# A minibinder on the surface of an eCIS core domain

The surface that the binder covered on its target, an eCIS core domain-containing protein, combined hydrophobic strand residues with loops carrying both acidic and basic side chains. Nothing was measured here: structures and outcomes alike were computed predictions.

Target sequence: MARLYAETHDPLYNIVPDWILEGTETQIRVPERVLCVTCTDIHPSANRLVKIGSNPEPGLIILHPDYYEPRTATGEALRAHELYHVWQREVYPNFEQRFLQAAKETEEAGLEPWENPFERPAYEFEVEVKEHLLAKGYPAAWSS

Starting binder, 63 residues: MIKDEDIIRIFRLLKKKFPNKNIKKLEADEEKKEAYVYFDDGMVVVVDYDKPEGEPLEILKVI

Predicted starting complex, target first:
């Protein structure tokens, strides 16, 4: 009865990589050990417009349950955005420090947060995956 | 309500304690403030996450 708040699902490699990432122009490498968990209280650094998903640890993705929608173009694109960060952690030593420094430089340049050079490609990948899945006939979803 | 900080602390604890095992699922019992962490091999770890900041999380049992 009291198990309504935080849920997880199987690692993406068993369900998602075969369908979501196959055929995209951008190729990333997803580790088999990625845990995806939903959490309604993504706080205090999160808001619905900016942080409805996060990659706070190597191999951990946290999504707001309203935006966790498997097998929809929008839901899987959000998950792919966070998978891009999982991959960046594999590629860039000290990724978190690099990301934060780039965020500081972006802010000092008067640019929007999505212009961070480590964040922009994750958003571009999100768009690519969404368009890719729509073309495959997946429903768009998120009620927008 | 479980917070993303609680999930992160649980994940860190269990990856350190069981580095060669894969976490498959995490569920929270909000009434008891207990997390049930399921591993791919069928092991289940119950973690009490109702701890003040700075206090270590408590593993209540391993099934």
């Amino acid at each position: 009865m009291a198990r309504l708040y935080a849920e997880t699902h199987d690692p993406l490699y068993n369900i998602v990589p075969d369908w979501i990432l196959e055929g995209t122009e951008t190729q990333i490498r997803v580790p088999e050990r990625v845990l995806c968990v939903t959490c309604t209280d993504i706080h205090p650094s999160a808001n619905r417009l900016v942080k409805i998903g996060s990659n706070p640890e190597p191999g951990l993705i946290i999504l707001h349950p309203d935006y966790y929608e498997p097998r929809t173009a929008t839901g899987e694109a959000l998950r792919a955005h966070e998978l891009y960060h999982v991959w960046q952690r594999e590629v860039y030593p000290n990724f978190e420090q690099r990301f934060l420094q780039a965020a500081k430089e972006t802010e000092e340049a008067g640019l929007e947060p999505w212009e961070n050079p480590f964040e922009r490609p994750a958003y571009e990948f999100e768009v690519e995956v969404k368009e890719h899945l729509l073309a495959k006939g997946y429903p768009a979803a998120w009620s927008s | 309500m479980i917070k993303d900080e609680d999930i992160i602390r649980i994940f860190r604890l269990l990856k350190k304690k069981f580095p060669n095992k894969n976490i498959k699922k995490l569920e929270a019992d909000e009434e008891k403030k207990e997390a049930y962490v399921y591993f791919d091999d069928g092991m289940v770890v119950v973690v009490d996450y109702d701890k003040p900041e700075g206090e270590p999380l408590e593993i209540l049992k391993v099934i």

The binder's first helix laid Ile7 against target Val37, Cys39 and Ile62, Ile8 against target Pro56 and Glu57, and Phe11 against target Leu35, Glu57 and Leu60. Its first strand ran beside the target's N-terminal segment. Each trial mutated the best design so far, called the parent sequence, and its mutations were carried forward only if they improved on it.

## The helix face and the neighbouring strand

In trial 1, predicted affinity after Glu5Leu, Phe11Val and Leu26Arg stood below that of the parent sequence. The variant could not be placed reliably on the target. Valine probably left unfilled the space that the binder's Phe11 ring had occupied beside target Leu35 and Leu60, although the other mutations may have contributed.

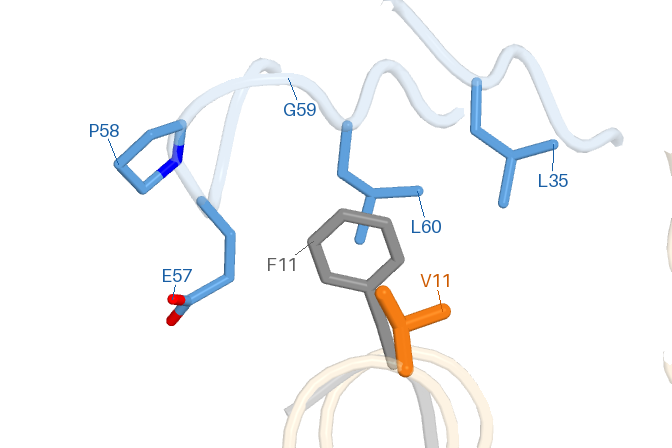
Phe11Val, laid onto the parent's pose near target Leu35, Glu57 and Leu60, with the old side chain gray, the new one orange and target residues blue. The close-ups each come from a single predicted structure, whose polar contacts are dashed; a bond that most other predictions lack is treated as absent in the text.

Under Ile2Phe and Glu27Asp, in trial 2, computed affinity did not move appreciably. Binder Ile2 had only grazed the target, whereas phenylalanine rested on target Tyr5 and Ala6. The shorter acid at binder position 27 kept the salt bridge to target Arg3. The added packing brought no evident net benefit, and the parent sequence was retained.

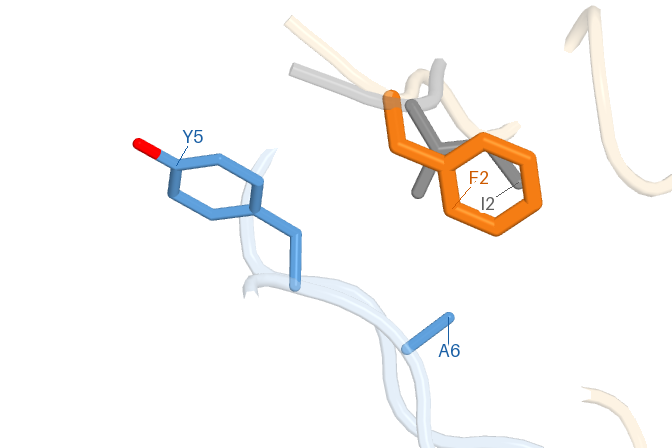
Ile2Phe beside target Tyr5 and Ala6.

In trial 3, the modelled interaction made by the Asn22Phe and Asp29Pro variant gained strength over the parent sequence. Binder Phe22 gave up asparagine's hydrogen bond to target Arg33 but still lay against that residue, while Pro29 replaced a scarcely engaged acid with a nonpolar contact to target Leu4. Between them, binder Lys24 and Leu26 gained backbone hydrogen bonds to target Asn14 and Thr8, respectively, although Glu27 lost its salt bridge to target Arg3. The strand may have been better seated as a whole. Both mutations were carried forward.

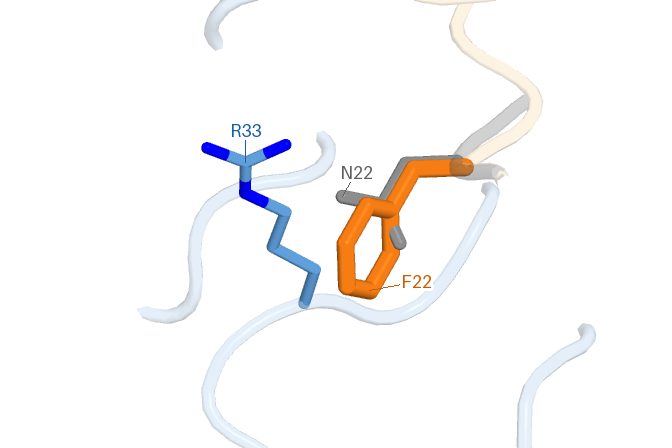
Asn22Phe beside target Arg33.

In trial 4, Ile8Thr, Arg12Leu and Glu30Tyr were predicted to render the binder far less sticky toward the target. No dependable bound arrangement emerged. In the parent, binder Arg12 and Glu30 had formed salt bridges with target Glu57 and Arg3, respectively. Removing both charges while shrinking the side chain against target Pro56 plausibly weakened several attachments at once.

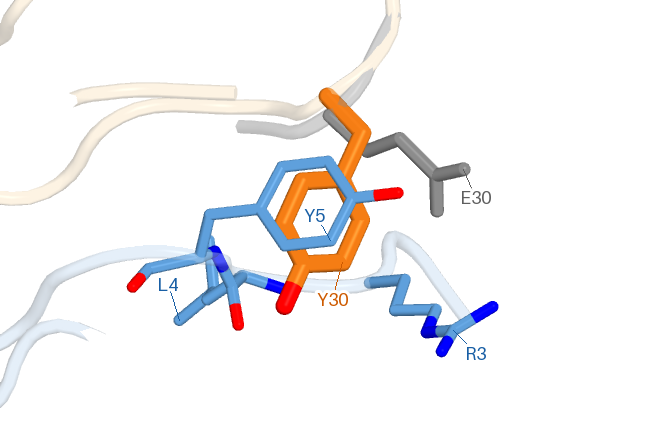
Glu30Tyr, laid onto the parent's pose near target Arg3, Leu4 and Tyr5.

## Around target Thr8 and Val37

In trial 5, expected affinity after Ile2Val and Leu26Ser stood below the parent's. Binder Leu26 had made backbone hydrogen bonds with target Thr8 and leaned on target Val37. Ser26 instead touched target Leu4, as did Val2, and binder Ala28 lost its backbone bond to target Tyr5. The leucine side chain may have helped hold the paired strands in register.

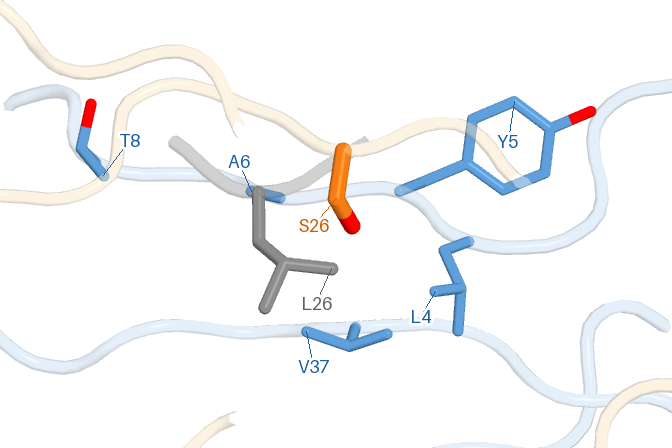
Leu26Ser with target Leu4, Thr8 and Val37.

Under Ile2Leu, Ile7Lys and Leu26Ile, in trial 6, predicted affinity moved sharply downward, and the binder's position became uncertain. Binder Ile7 had nestled against target Cys39 and Ile62, a nonpolar setting likely to disfavor lysine's charge. The two conservative exchanges could not be cleared of a role, however.

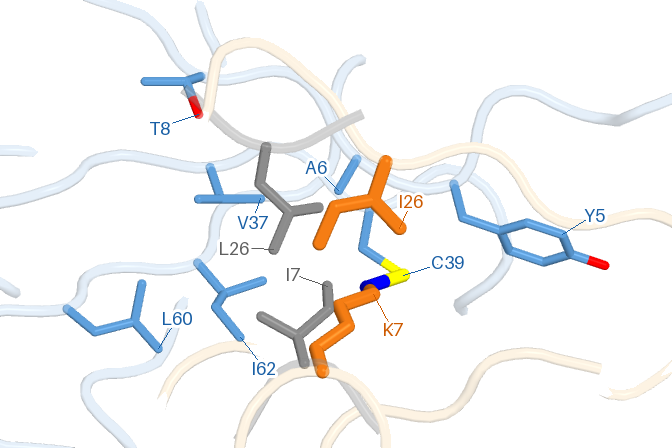
Ile7Lys and Leu26Ile with target Thr8, Val37, Cys39 and Ile62.

## The helix against the target's loops

In trial 7, the computed interaction of the Ile8Gln and Arg12Gln variant lost much of its strength against the parent sequence. No convincing complex was obtained. Both binder positions had met target Glu57, and Ile8 also covered target Pro56. Glutamine offered neither isoleucine's nonpolar surface nor arginine's positive charge, which probably loosened the hold on this loop.

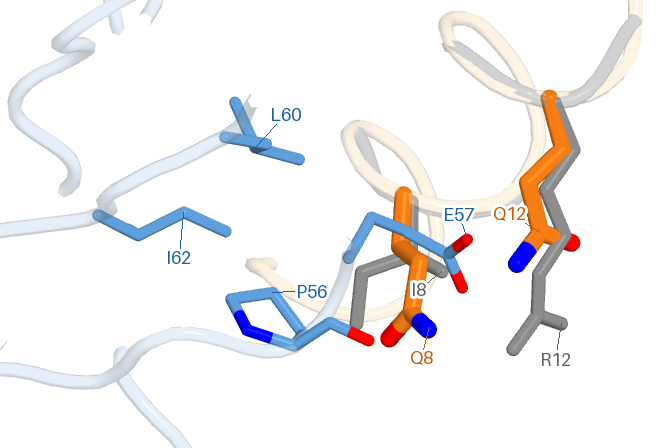
Ile8Gln and Arg12Gln, laid onto the parent's pose near target Pro56 and Glu57.

In trial 8, Arg12Ala and Glu30Gln rendered the modelled binder much less sticky, with no settled placement on the target. Glutamine preserved the size of binder Glu30 but not the charge that had paired with target Arg3, and alanine could not pair with target Glu57. The result suggested that at least one of these salt bridges mattered.

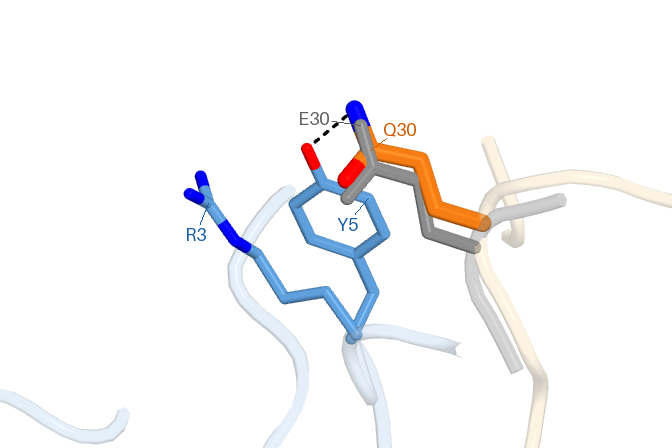
Glu30Gln beside target Arg3 and Tyr5.

In trial 9, predicted affinity after Asp4Leu and Arg12Phe stood far below that of the parent sequence. Binder Asp4 had hydrogen-bonded to the backbone of target Asp41 and His43, and Arg12 had paired with target Glu57. The new contacts could not be read with confidence, but neither hydrophobic side chain was equipped for such polar interactions.

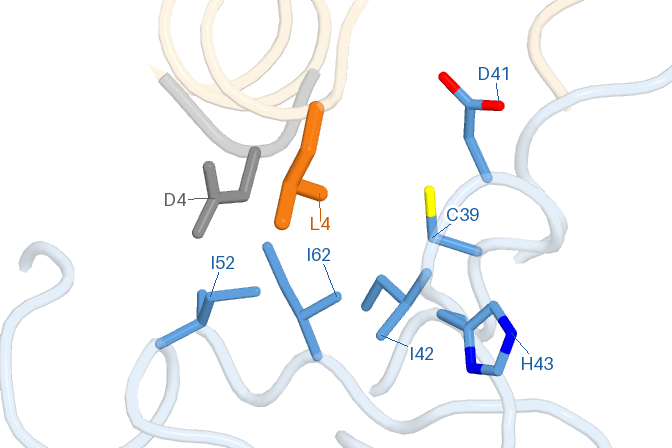
Asp4Leu among target Asp41, Ile42, His43 and Ile62.

Under Phe11Leu and Lys25Arg, in trial 10, computed affinity moved steeply downward, leaving no trustworthy pose. Binder Lys25 had rested on target Thr8, and arginine preserved its charge. The likelier cause was loss of the Phe11 ring, whose broad face had spanned target Leu35, Glu57, Gly59 and Leu60, although the mutations were not separated.

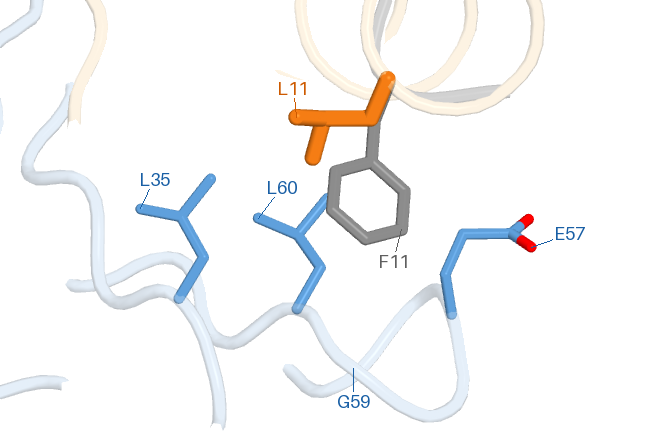
Phe11Leu, laid onto the parent's pose near target Leu35, Glu57, Gly59 and Leu60.

## The paired strands

In trial 11, the modelled interaction of the Ile8Met, Ala28Gly and Glu31Gln variant lost strength against the parent sequence. Methionine kept the contacts with target Pro56 and Glu57, and binder Glu31 had been peripheral. Gly28, however, lost alanine's backbone hydrogen bonds to target Tyr5 and Ala6, while binder Leu26 and Pro29 slipped off target Val37 and Leu4. Glycine's flexibility may have frayed the strand.

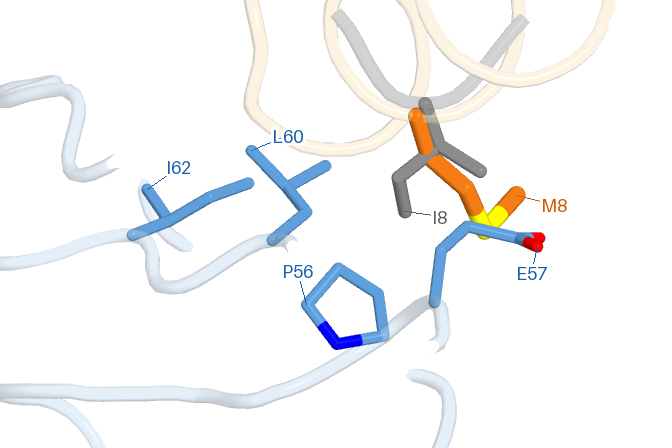
Ile8Met beside target Pro56 and Glu57.

In trial 12, Ile2Tyr and Leu26Lys were predicted to leave the binder far less sticky, and its docking was unresolved. An aromatic residue at binder position 2 had been tolerated in trial 2, on an earlier parent. Suspicion therefore fell more on Lys26, which introduced a charge where leucine had met the nonpolar target Val37.

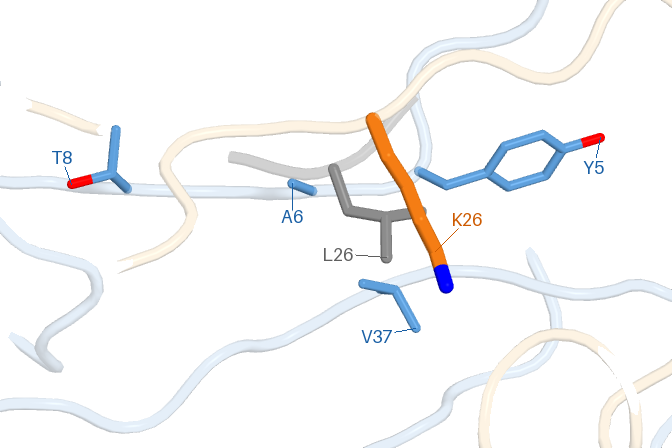
Leu26Lys with target Thr8 and Val37.

## The patch around target Pro56 and Leu60

In trial 13, predicted affinity after Asp4Tyr and Phe11Tyr stood above that of the parent sequence. Binder Tyr4 gave up target His43 but stayed against Ile42 and Ile62, and reached on to cover target Pro56 and hydrogen-bond with Ser54. A ring tipped with a hydroxyl seemed well matched to this partly polar patch. Binder Tyr11 preserved phenylalanine's contacts. Both mutations were carried forward, even though binder Glu30 lost its salt bridge to target Arg3.

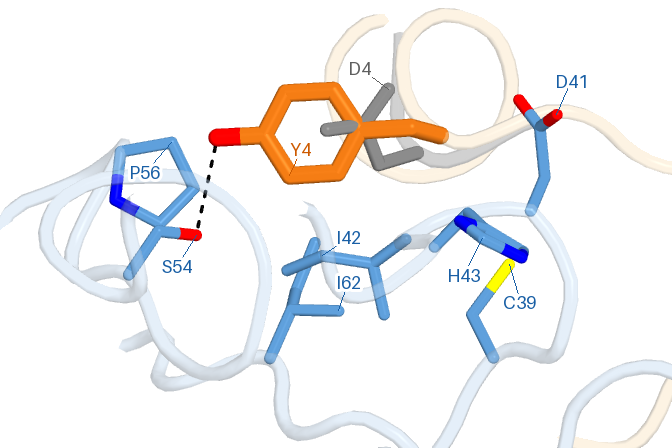
Asp4Tyr among target Ile42, Ser54, Pro56 and Ile62.

Under Ile8Phe and Lys25Pro, in trial 14, expected affinity moved far downward, and no bound geometry was credible. Phenylalanine may have been too bulky for isoleucine's place against target Pro56 and Glu57. Equally, proline may have distorted the binder strand where it met target Thr8.

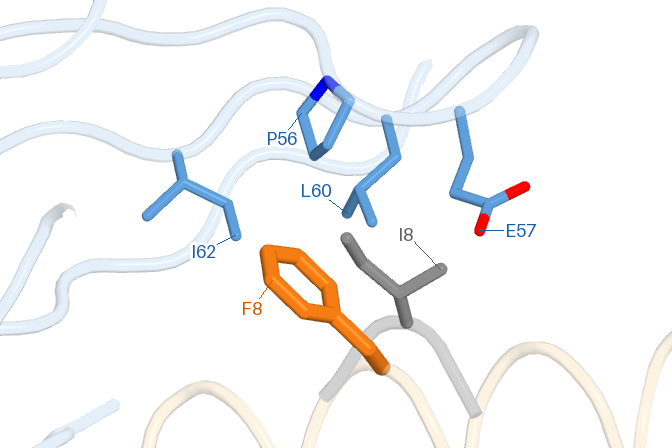
Ile8Phe near target Pro56, Glu57, Leu60 and Ile62.

In trial 15, the computed interaction of the Ile8Pro, Tyr11Thr and Phe22Trp variant lost strength against the parent sequence. Binder Thr11 only brushed target Leu35 and Leu60, and Trp22 hardly reached target Arg33, where the former rings had packed. Pro8 still contacted target Pro56 and Glu57, but may have strained the binder helix. Any of these could have contributed.

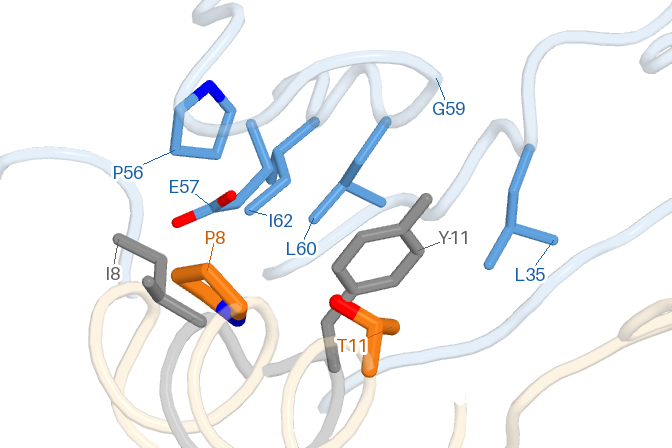
Ile8Pro and Tyr11Thr with target Leu35, Pro56, Glu57 and Leu60.

## Around target Tyr5 and the Asp41 loop

In trial 16, Met1Gly, Ile23Pro and Glu30Tyr rendered the binder less sticky in the prediction. Gly1 kept little of methionine's contact with target Tyr5. Binder Tyr30 touched that residue but lacked glutamate's backbone hydrogen bond to target Arg3. Pro23 still met target Leu35, yet binder Leu26 left target Val37, suggesting a disturbance along the strand.

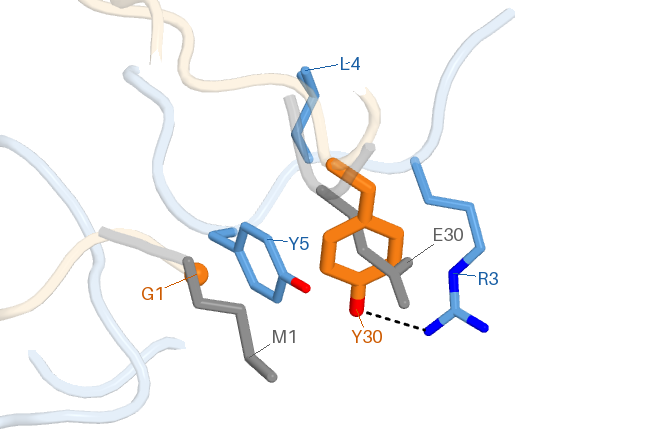
Glu30Tyr and Met1Gly beside target Arg3, Leu4 and Tyr5.

Under Met1Gly, Ile2Gln and Glu30Tyr, in trial 17, predicted affinity moved strongly upward. The binder's first two residues left target Tyr5. Gly1, Gln2 and Lys3 now made backbone hydrogen bonds to target Asp41, and Gly1 also bonded to target His43. Binder Lys3 and Ile7 settled against target Tyr5, with Ile7 leaving target Cys39 and Ile62. Binder Tyr30 kept the backbone bond to target Arg3, lay along target Leu4 and Tyr5, and hydrogen-bonded to target Thr40.

Because Met1Gly and Glu30Tyr had also appeared in trial 16, the difference lay in adding Gln2, keeping Ile23, or both. All three mutations were carried forward.

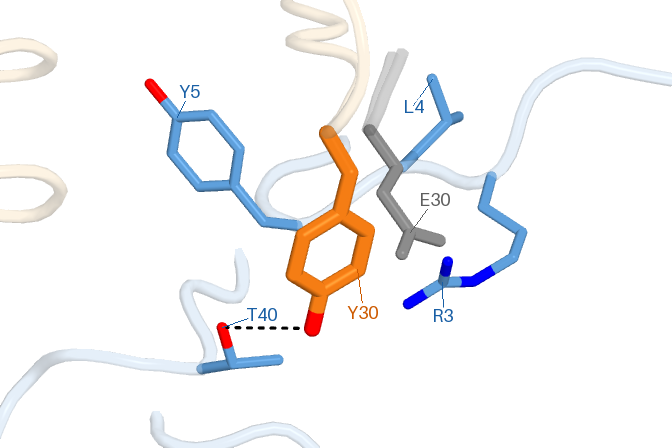
Glu30Tyr with target Arg3, Leu4, Tyr5 and Thr40.

In trial 18, the modelled interaction of the Arg12Tyr, Tyr30Glu and Asp40Arg variant lost a great deal of strength, and the complex was poorly defined. The mutations removed the charge that had paired with target Glu57 and the ring that had covered target Leu4 and Tyr5. They also reversed the charge of binder Asp40, the salt-bridge partner of target Arg33, possibly turning attraction into repulsion.

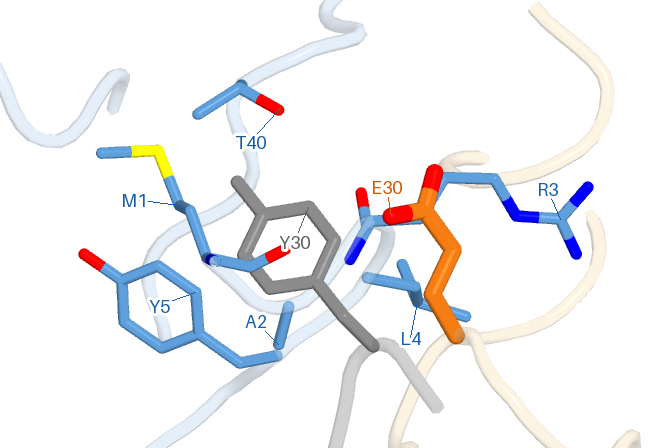
Tyr30Glu with target Arg3, Leu4, Tyr5 and Thr40.

## The interface as a whole

The best design came from trial 17 and was predicted to bind far better than the start. It carried Met1Gly, Ile2Gln, Asp4Tyr, Phe11Tyr, Asn22Phe, Asp29Pro and Glu30Tyr.

Final sequence: GQKYEDIIRIYRLLKKKFPNKFIKKLEAPYEKKEAYVYFDDGMVVVVDYDKPEGEPLEILKVI

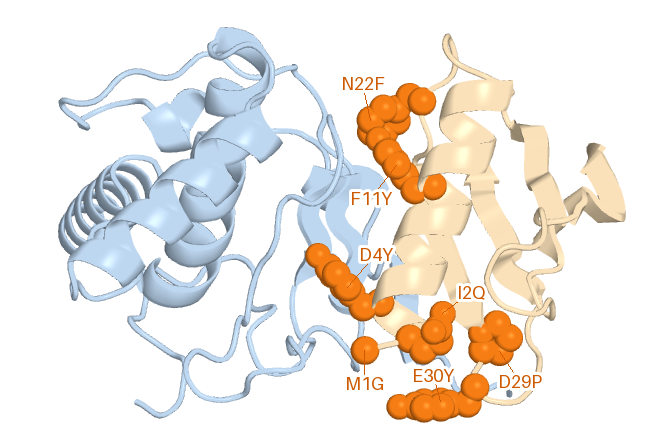
The final complex, with the target pale blue, the binder pale orange and side chains that differ from the start as orange spheres.

Since mutations always came in groups, the preferences at single positions remained inferences. On the binder helix, the predictions favored tyrosine at position 4 to reach target Ser54 and Pro56, isoleucine at 8 against target Pro56, an aromatic ring at 11 over target Leu35 and Leu60, and arginine at 12 opposite target Glu57. Every variant lacking that arginine fared far worse. An N-terminus of glycine and glutamine was favored for backbone bonding to the target's Asp41 loop.

Along the binder strand and its flanking loops, the predictions favored phenylalanine at 22 against target Arg33, leucine at 26 against target Val37, proline at 29 against target Leu4, and tyrosine at 30 when accompanied by the new N-terminus. The backbones of binder Leu26 and Ala28 supplied the pairing with target Thr8, Tyr5 and Ala6, whereas salt bridges to target Arg3 were dispensable.

The predictions disfavored variants with smaller, nonaromatic residues at binder position 11, positive charges at 7, 26 or 40, serine at 26, glycine at 28, or proline at 8, 23 or 25. Overall, they favored a binder that kept its strand paired and its salt bridge to target Glu57 intact while covering the neighbouring surface with aromatic rings.